Changing a Three-Helix Minibinder Against a DUF2195 Family Protein

The target is a DUF2195 family protein from Rhodanobacteraceae; the sequence used may be only one domain of it. The binder is a 72-residue minibinder. Every structure and every outcome below is computed, not measured, and whether any of these designs really binds is unknown.

Target sequence: MNHRMWARIVAVLMLACSAASHAAPGRAKSELCPAPFISDGQWSVGPYGPILTLHTTLCGRLADGYDLASVYVEVVKRFSGNPLWYNPQGLRDQVRCHFALFRQDVTFEIEPSLPYVGEARTITSRCKPKVADPDPPAKS
Starting binder sequence: MAEEESSPEYLEAYTEFFKRYGAEKMRKVLRKYGNPPSEETQRDYTRDVRRAAREFQRAFRKEYRRQLRERQ

The starting design lays two helices and the loop between them across the target. From helix 2, the binder's Tyr10, Leu11 and Tyr14 meet the target's strand residues Trp43, Ser44 and Val45, with Tyr14 also touching Leu84. Further along, Thr15, Phe18 and Lys19 cover the target loop at Pro83 and Leu84, and Phe18, Met26 and Leu30 reach Tyr86. In the binder's loop, Asn35 and Pro36 sit by the target's Tyr116. On helix 3, Glu39 forms a salt bridge with the target's Arg121, Tyr45 and Val49 line the stretch from Ser113 to Pro115, and Gln57 hydrogen-bonds to the backbone of Gly46.

Each round below changes one or two binder residues and compares the result with the incumbent, the best design so far.

1. Round 1 puts glutamate in place of Asn35, in the binder's loop. The asparagine hydrogen-bonds to the target's Gln89 and rests against Tyr116. The variant ranks level with the incumbent, which stays. Glu35 keeps both contacts, and the binder's Gln57 additionally touches the target's Tyr48. Both side chains are polar and can hydrogen-bond to Gln89, which probably explains why so little changes.

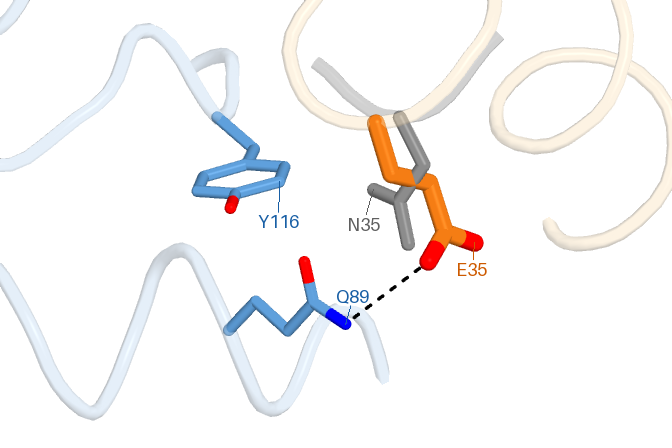
Glutamate in place of the binder's Asn35, with the old side chain gray, the new one orange and the target's Gln89 and Tyr116 blue. Throughout, dashed lines are the polar contacts of just the one model drawn; the description keeps to bonds found in a majority of the models.

2. Round 2 makes two changes: methionine in place of Phe18 on helix 2, and glutamate in place of Thr46 on helix 3. Phe18 lies over the target's Pro83, Leu84 and Tyr86; Thr46 touches Val131. The pair ranks far lower, and the incumbent stays. The model finds no settled placement for the variant, so there are no new contacts to read. Methionine lacks an aromatic ring and glutamate brings charge near a nonpolar valine; either may contribute, and the round cannot separate them.

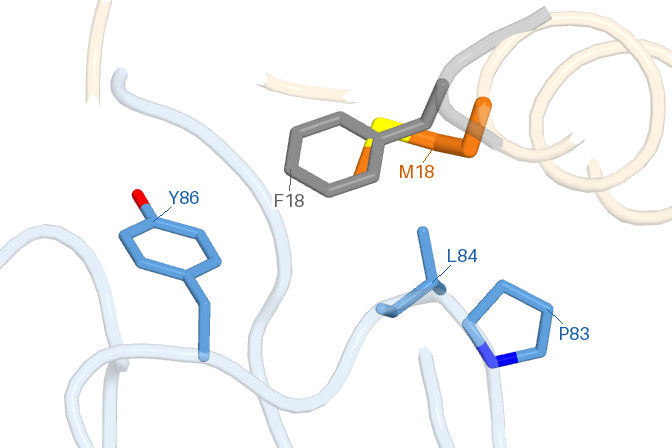
Methionine in place of the binder's Phe18, the variant laid onto the earlier design's pose, with the target's Pro83, Leu84 and Tyr86.

3. Round 3 puts tryptophan in place of Pro36, the loop residue that touches the target's Tyr116 and Val117. Predicted affinity is far lower, so the proline stays. Trp36 still meets Tyr116 but no longer Val117. Nearby, the binder's Asn35 loses its hydrogen bond to Gln89, and Glu39 loses its salt bridge with Arg121. The likely reason is size: the large ring system seems to disturb its neighbors more than it adds.

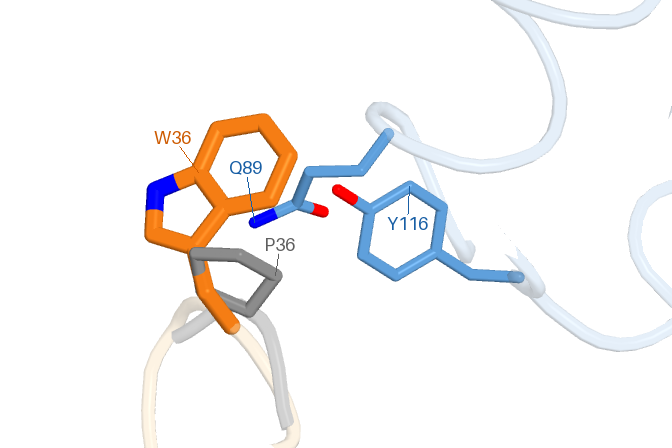
Tryptophan in place of the binder's Pro36, the old binder laid onto the new pose, with the target's Gln89 and Tyr116.

4. Round 4 changes two residues of helix 2: alanine in place of Tyr14, which touches the target's Val45 and Leu84, and tyrosine in place of Leu30, which touches Tyr86 and Asn87. The double variant comes out far behind in the prediction, and neither change is kept. Its position on the target is not resolved. Alanine is much too small to replace the contacts of a tyrosine, a plausible part of the loss, but the effect of Tyr30 is not isolated.

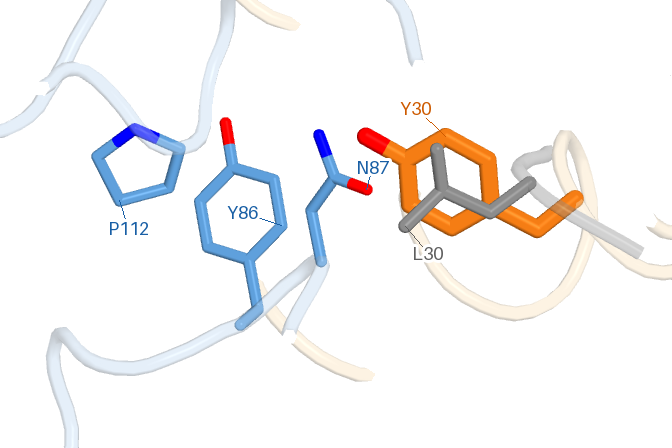
Tyrosine in place of the binder's Leu30, the variant laid onto the earlier design's pose, with the target's Tyr86, Asn87 and Pro112.

5. Round 5 puts proline in place of Leu11, near the start of helix 2, and isoleucine in place of Val49 on helix 3. Leu11 covers the target's Trp43 and Ser44, while Val49 touches Ser113. The pair ranks far below the incumbent, which is unchanged. No reliable arrangement of the complex emerges. Proline's side chain is smaller and more rigid than leucine's, so it may fill the space beside Trp43 poorly; what Ile49 adds or costs remains unknown.

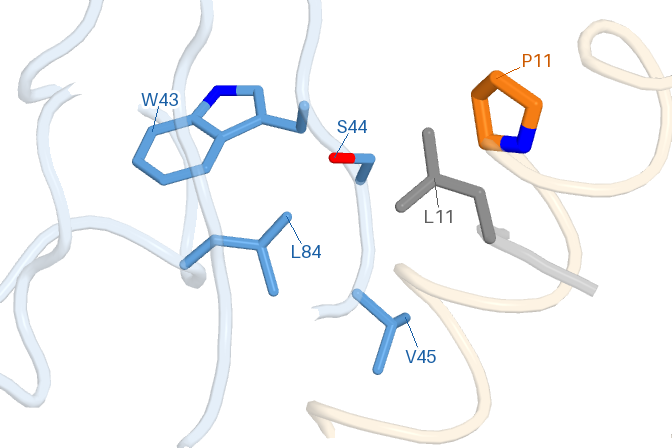
Proline in place of the binder's Leu11, with the target's Trp43, Ser44, Val45 and Leu84.

6. Round 6 puts tryptophan at two neighboring loop positions, in place of Asn35 and Pro36. As before, the asparagine hydrogen-bonds to Gln89 and touches Tyr116, and the proline touches Tyr116 and Val117. Predicted affinity is far lower, and both original residues stay. The whole binder moves on the target. Trp35 now hydrogen-bonds to Gln89 through its own backbone, and Trp36 lies against Gln89. The binder's Tyr45 gains a hydrogen bond to Asn87 and contact with Tyr116 but leaves Pro115; Leu30 loses Asn87, and Glu39 again loses its salt bridge with Arg121. Two bulky rings probably do not fit this part of the original arrangement.

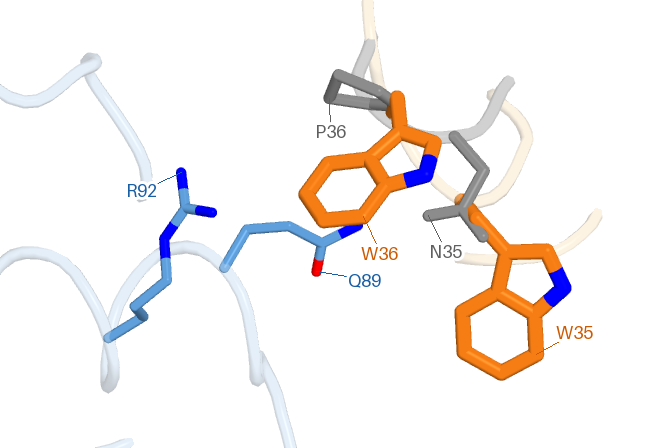
Tryptophan in place of the binder's Asn35 and Pro36, the old binder laid onto the new pose, with the target's Gln89 and Arg92.

7. Round 7 puts arginine in place of Phe18, which lies over the target's Pro83, Leu84 and Tyr86, and alanine in place of Tyr45, which touches Pro115 from helix 3. The variant ranks far lower and is dropped. The model cannot place it with confidence. Arginine, like the methionine of round 2, has no aromatic ring, and it also brings a positive charge to a largely nonpolar patch. That may hurt, though the loss of Tyr45 could matter as well.

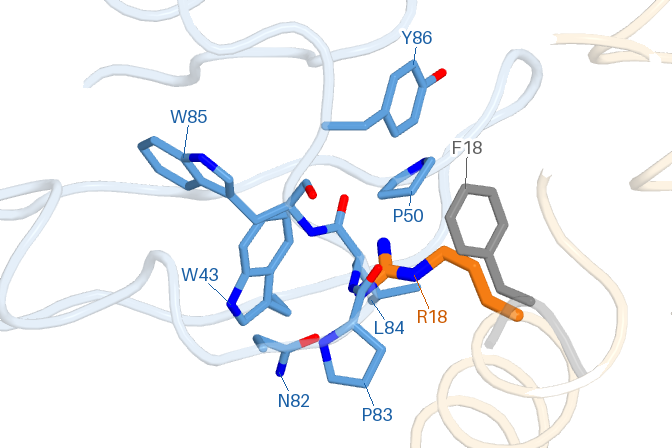
Arginine in place of the binder's Phe18, the variant laid onto the earlier design's pose, with the target's Trp43, Pro50, Asn82, Pro83, Leu84, Trp85 and Tyr86.

8. Round 8 puts phenylalanine in place of Leu11, the residue covering the target's Trp43 and Ser44. This single change comes out far behind in the prediction, so leucine stays. Yet Phe11 touches more of the target: Trp43, Ser44, Val45 and Leu84. Elsewhere the binder's Phe18 loses Pro83 and Pro36 loses Val117. The larger ring may gain its own contacts at its neighbors' expense.

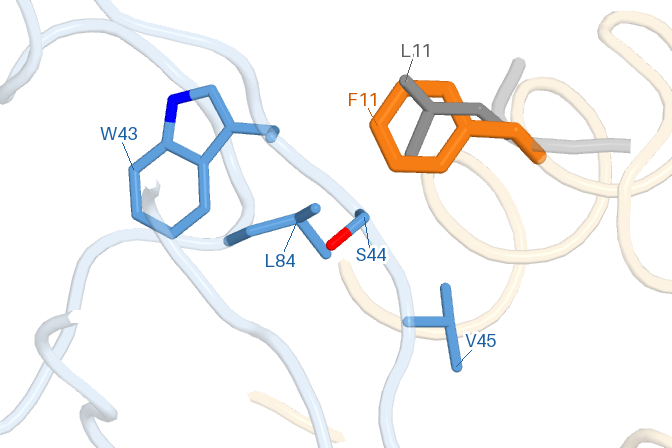
Phenylalanine in place of the binder's Leu11, with the target's Trp43, Ser44, Val45 and Leu84.

9. Round 9 puts tryptophan in place of Tyr14, on the face of helix 2 that meets the target's Val45 and Leu84. Predicted affinity is far lower, and the incumbent holds. No dependable pose is available to show where Trp14 goes. Tryptophan keeps an aromatic character but is bulkier than tyrosine, so excess size is a reasonable guess.

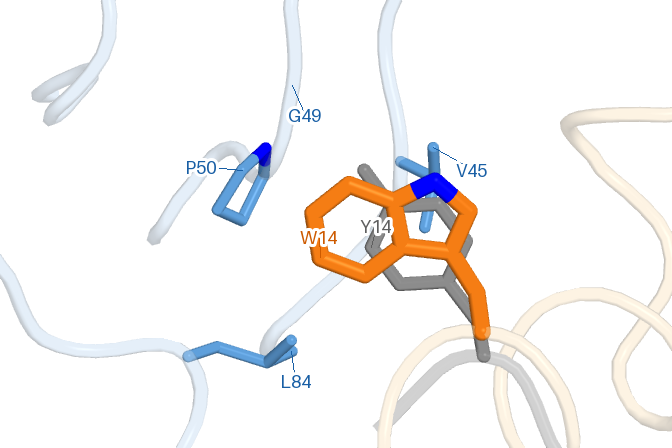
Tryptophan in place of the binder's Tyr14, with the target's Val45, Gly49, Pro50 and Leu84.

10. Round 10 puts methionine in place of Leu11, again beside the target's Trp43 and Ser44. It ranks far lower, and Leu11 is retained. The prediction gives no trustworthy contacts for Met11. Methionine is nonpolar and close to leucine in size, so neither property accounts for such a large drop; the contacts leave it unexplained.

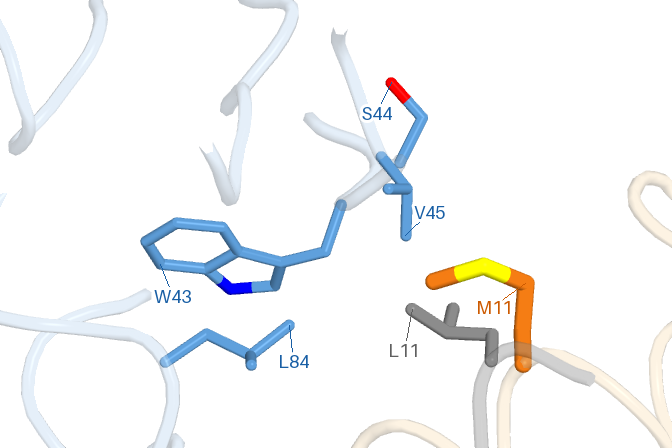
Methionine in place of the binder's Leu11, with the target's Trp43, Ser44, Val45 and Leu84.

11. Round 11 puts arginine in place of Leu11, the residue against Trp43 and Ser44, and lysine in place of Arg47 on helix 3, which has no lasting contact with the target. The pair comes out far behind, and neither change is carried forward. Once more the complex has no well-defined pose. Exchanging a nonpolar side chain for a charged one at position 11 is a likely cause, though Lys47 is not tested alone.

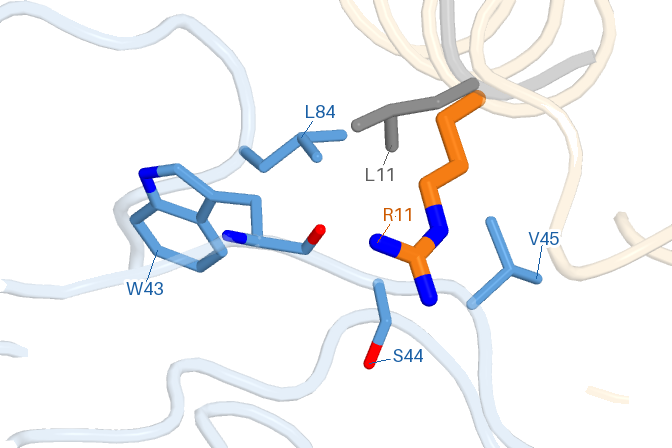
Arginine in place of the binder's Leu11, the variant laid onto the earlier design's pose, with the target's Trp43, Ser44, Val45 and Leu84.

12. Round 12 puts arginine in place of Met26, a helix 2 residue that touches the target's Tyr86. The variant ranks higher and becomes the incumbent, so Arg26 is carried forward. The new side chain still lies against Tyr86, hydrogen-bonds to it, and also hydrogen-bonds to the backbone of Tyr48. On helix 3, the binder's Tyr45 gains Tyr116, Val49 gains Pro115 and Gln57 gains Pro47, while Phe18 loses Pro83. The likely advantage is polarity: arginine can make hydrogen bonds here that methionine cannot.

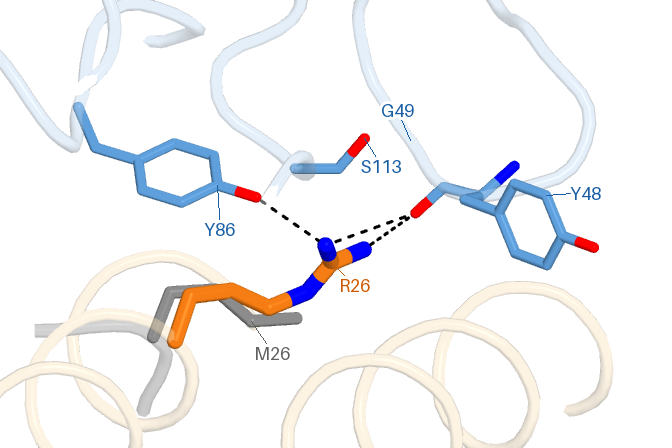
Arginine in place of the binder's Met26, with the target's Tyr48, Gly49, Tyr86 and Ser113.

13. Round 13 puts lysine in place of Ala23 on helix 2, which makes no lasting contact with the target, and returns to glutamate in place of Asn35, which hydrogen-bonds to Gln89 and touches Tyr116. Together they rank higher, and both Lys23 and Glu35 join the incumbent. Lys23 shows no lasting contact yet, and Glu35 keeps Tyr116 but not the bond to Gln89. The binder's Arg26 gains Asn87 but loses its hydrogen bond to Tyr86; Pro37 hydrogen-bonds to Arg121 through its backbone, Arg50 hydrogen-bonds to Tyr48, and Tyr45 leaves Tyr116. These mixed shifts do not clearly explain the gain, and the round does not show which change brings it.

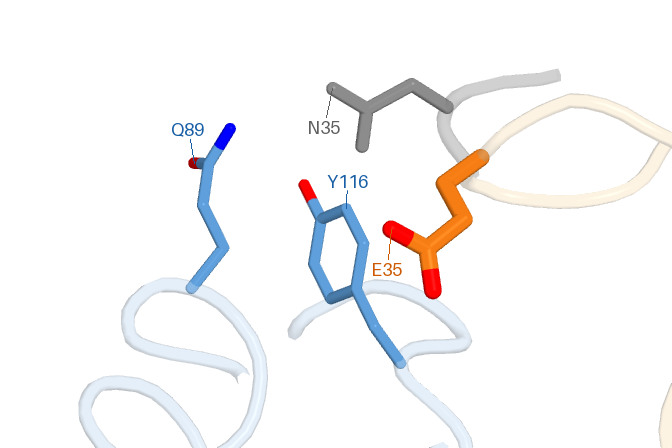
Glutamate in place of the binder's Asn35, with the target's Gln89 and Tyr116.

14. Round 14 puts methionine in place of Gln42 on helix 3, which in the incumbent touches the target's Arg121 and hydrogen-bonds to it. The prediction puts the two designs level, and glutamine stays. Met42 touches Val117, Arg121 and Ala132, while the binder's Pro37 and Arg50 lose their hydrogen bonds to Arg121 and Tyr48. Added nonpolar contact perhaps offsets the lost polar ones.

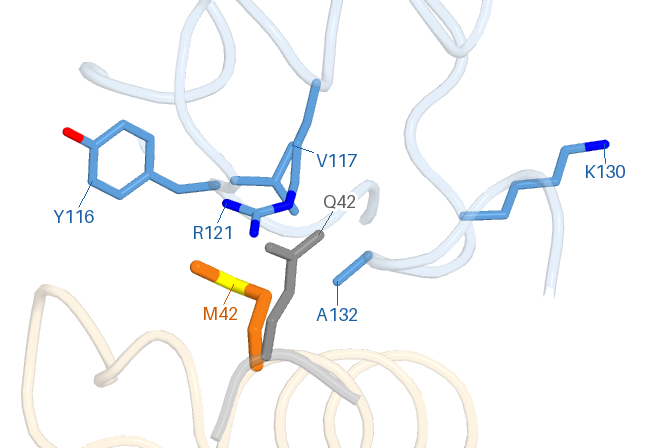
Methionine in place of the binder's Gln42, with the target's Tyr116, Val117, Arg121, Lys130 and Ala132.

15. Round 15 puts isoleucine in place of Leu11, which covers Trp43 and Ser44, and histidine in place of Gln57, which hydrogen-bonds to the backbone of Gly46 and touches Tyr48 and Gly49. Predicted affinity is lower, and the incumbent is kept. Ile11 makes only faint contact with Trp43, Ser44, Val45 and Leu84. His57 touches Val45 and Pro47 and hydrogen-bonds to the backbone of Gly46 and Pro47. The binder's Gln42 gains Val117, Thr46 gains Val131, and Arg50 trades its bond to Tyr48 for a salt bridge with Glu111. The weakened contact at position 11 may be the cost, but His57 is not ruled out.

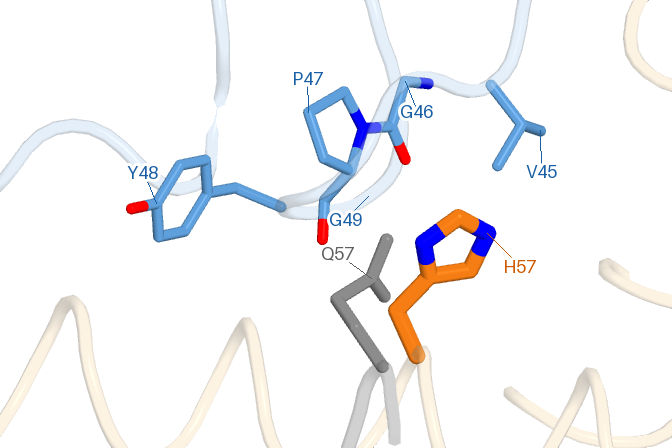
Histidine in place of the binder's Gln57, with the target's Val45, Gly46, Pro47, Tyr48 and Gly49.

16. Round 16 puts tryptophan in place of Arg50 and leucine in place of Arg54, both on helix 3. Arg50 touches the target's Tyr48 and Val131 and hydrogen-bonds to Tyr48; Arg54 touches Tyr48 and forms a salt bridge with Asp135. The pair comes out ahead in the prediction, and both changes enter the incumbent. Trp50 covers Tyr48, Leu114, Lys130 and Pro134, and Leu54 keeps Tyr48. The binder's Lys23 now touches Tyr86 and hydrogen-bonds to the backbone of Pro83 and Trp85. In exchange, Arg26 loses Asn87, Pro37 its backbone bond to Arg121, and Gln57 its contact with Gly49. Broader nonpolar cover may outweigh the lost salt bridge, but the two changes are not separated.

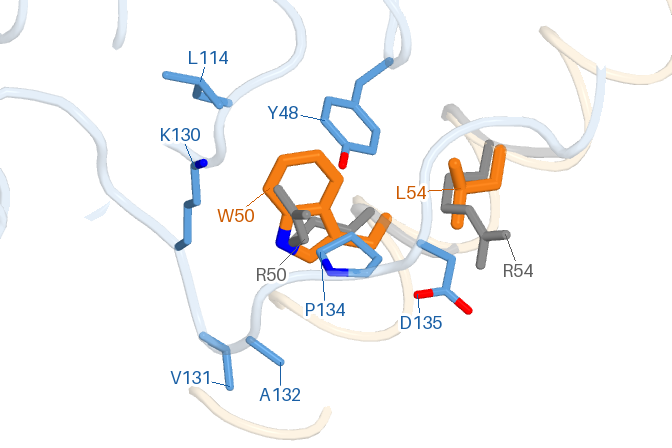
Tryptophan in place of the binder's Arg50 and leucine in place of Arg54, with the target's Tyr48, Leu114, Lys130, Val131, Ala132, Pro134 and Asp135.

17. Round 17 puts isoleucine in place of Gln42, which touches and hydrogen-bonds to Arg121, and arginine in place of Trp50, which covers Tyr48, Leu114, Lys130 and Pro134. The result is a near tie, and the incumbent stays. Ile42 touches Val117 and Arg121; Arg50 touches Val131 and Pro134. Ile42 may make up for losing the tryptophan, or Trp50 may matter less than its many contacts suggest; the round cannot tell which.

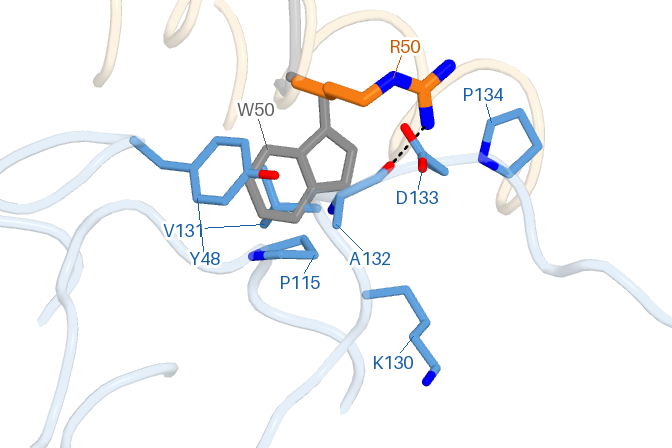
Arginine in place of the binder's Trp50, with the target's Tyr48, Pro115, Lys130, Val131, Ala132, Asp133 and Pro134.

The overall best is therefore the design from round 16. It differs from the start by Lys23, Arg26, Glu35, Trp50 and Leu54, it ranks far higher than the start, and its interface is predicted with confidence.

Final binder sequence: MAEEESSPEYLEAYTEFFKRYGKEKRRKVLRKYGEPPSEETQRDYTRDVWRAALEFQRAFRKEYRRQLRERQ

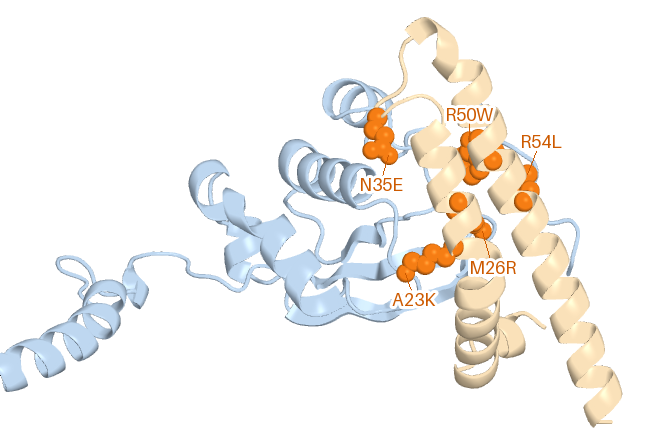
The whole final complex, with the target pale blue, the binder pale orange and the side chains that differ from the start shown as orange spheres.

What this target wants from a binder, as far as the predictions go, begins with a well-fitted nonpolar face on helix 2. They favor leucine at position 11, against the target's Trp43 and Ser44. Phenylalanine and methionine each fail there alone, and proline, arginine and isoleucine rank lower in company with other changes. Being nonpolar is not enough. Tyrosine is favored at position 14, against Val45 and Leu84: tryptophan alone ranks far lower, as does alanine in a double change. Phenylalanine looks best at position 18, over Leu84 and Tyr86, though both of its replacements were tested with partners.

Beside this face, the predictions favor side chains that can hydrogen-bond. Arginine at position 26 has the clearest support, since it is tested alone and reaches both Tyr86 and the backbone of Tyr48. Lysine at position 23 reaches the backbone of Pro83 and Trp85 in the final design, but its own share of the gain is unproven.

In the loop, compact proline at position 36 suits Tyr116 and Val117, and tryptophan there is best avoided. Position 35 accepts asparagine or glutamate.

On helix 3, position 42 tolerates glutamine or methionine near Arg121, and perhaps isoleucine. Tryptophan at 50 with leucine at 54 gives broad cover around Tyr48 and is favored as a pair, yet arginine at 50 does about as well once isoleucine sits at 42. Glutamine at 57, bonded to the backbone of Gly46, is a sensible residue to keep, though its replacement was never tested alone.

The general caution is to avoid adding bulk where the fit is already close, and to avoid putting charge in place of the nonpolar side chains at positions 11 and 18. A larger side chain can touch more of the target and still rank lower, as phenylalanine at position 11 shows.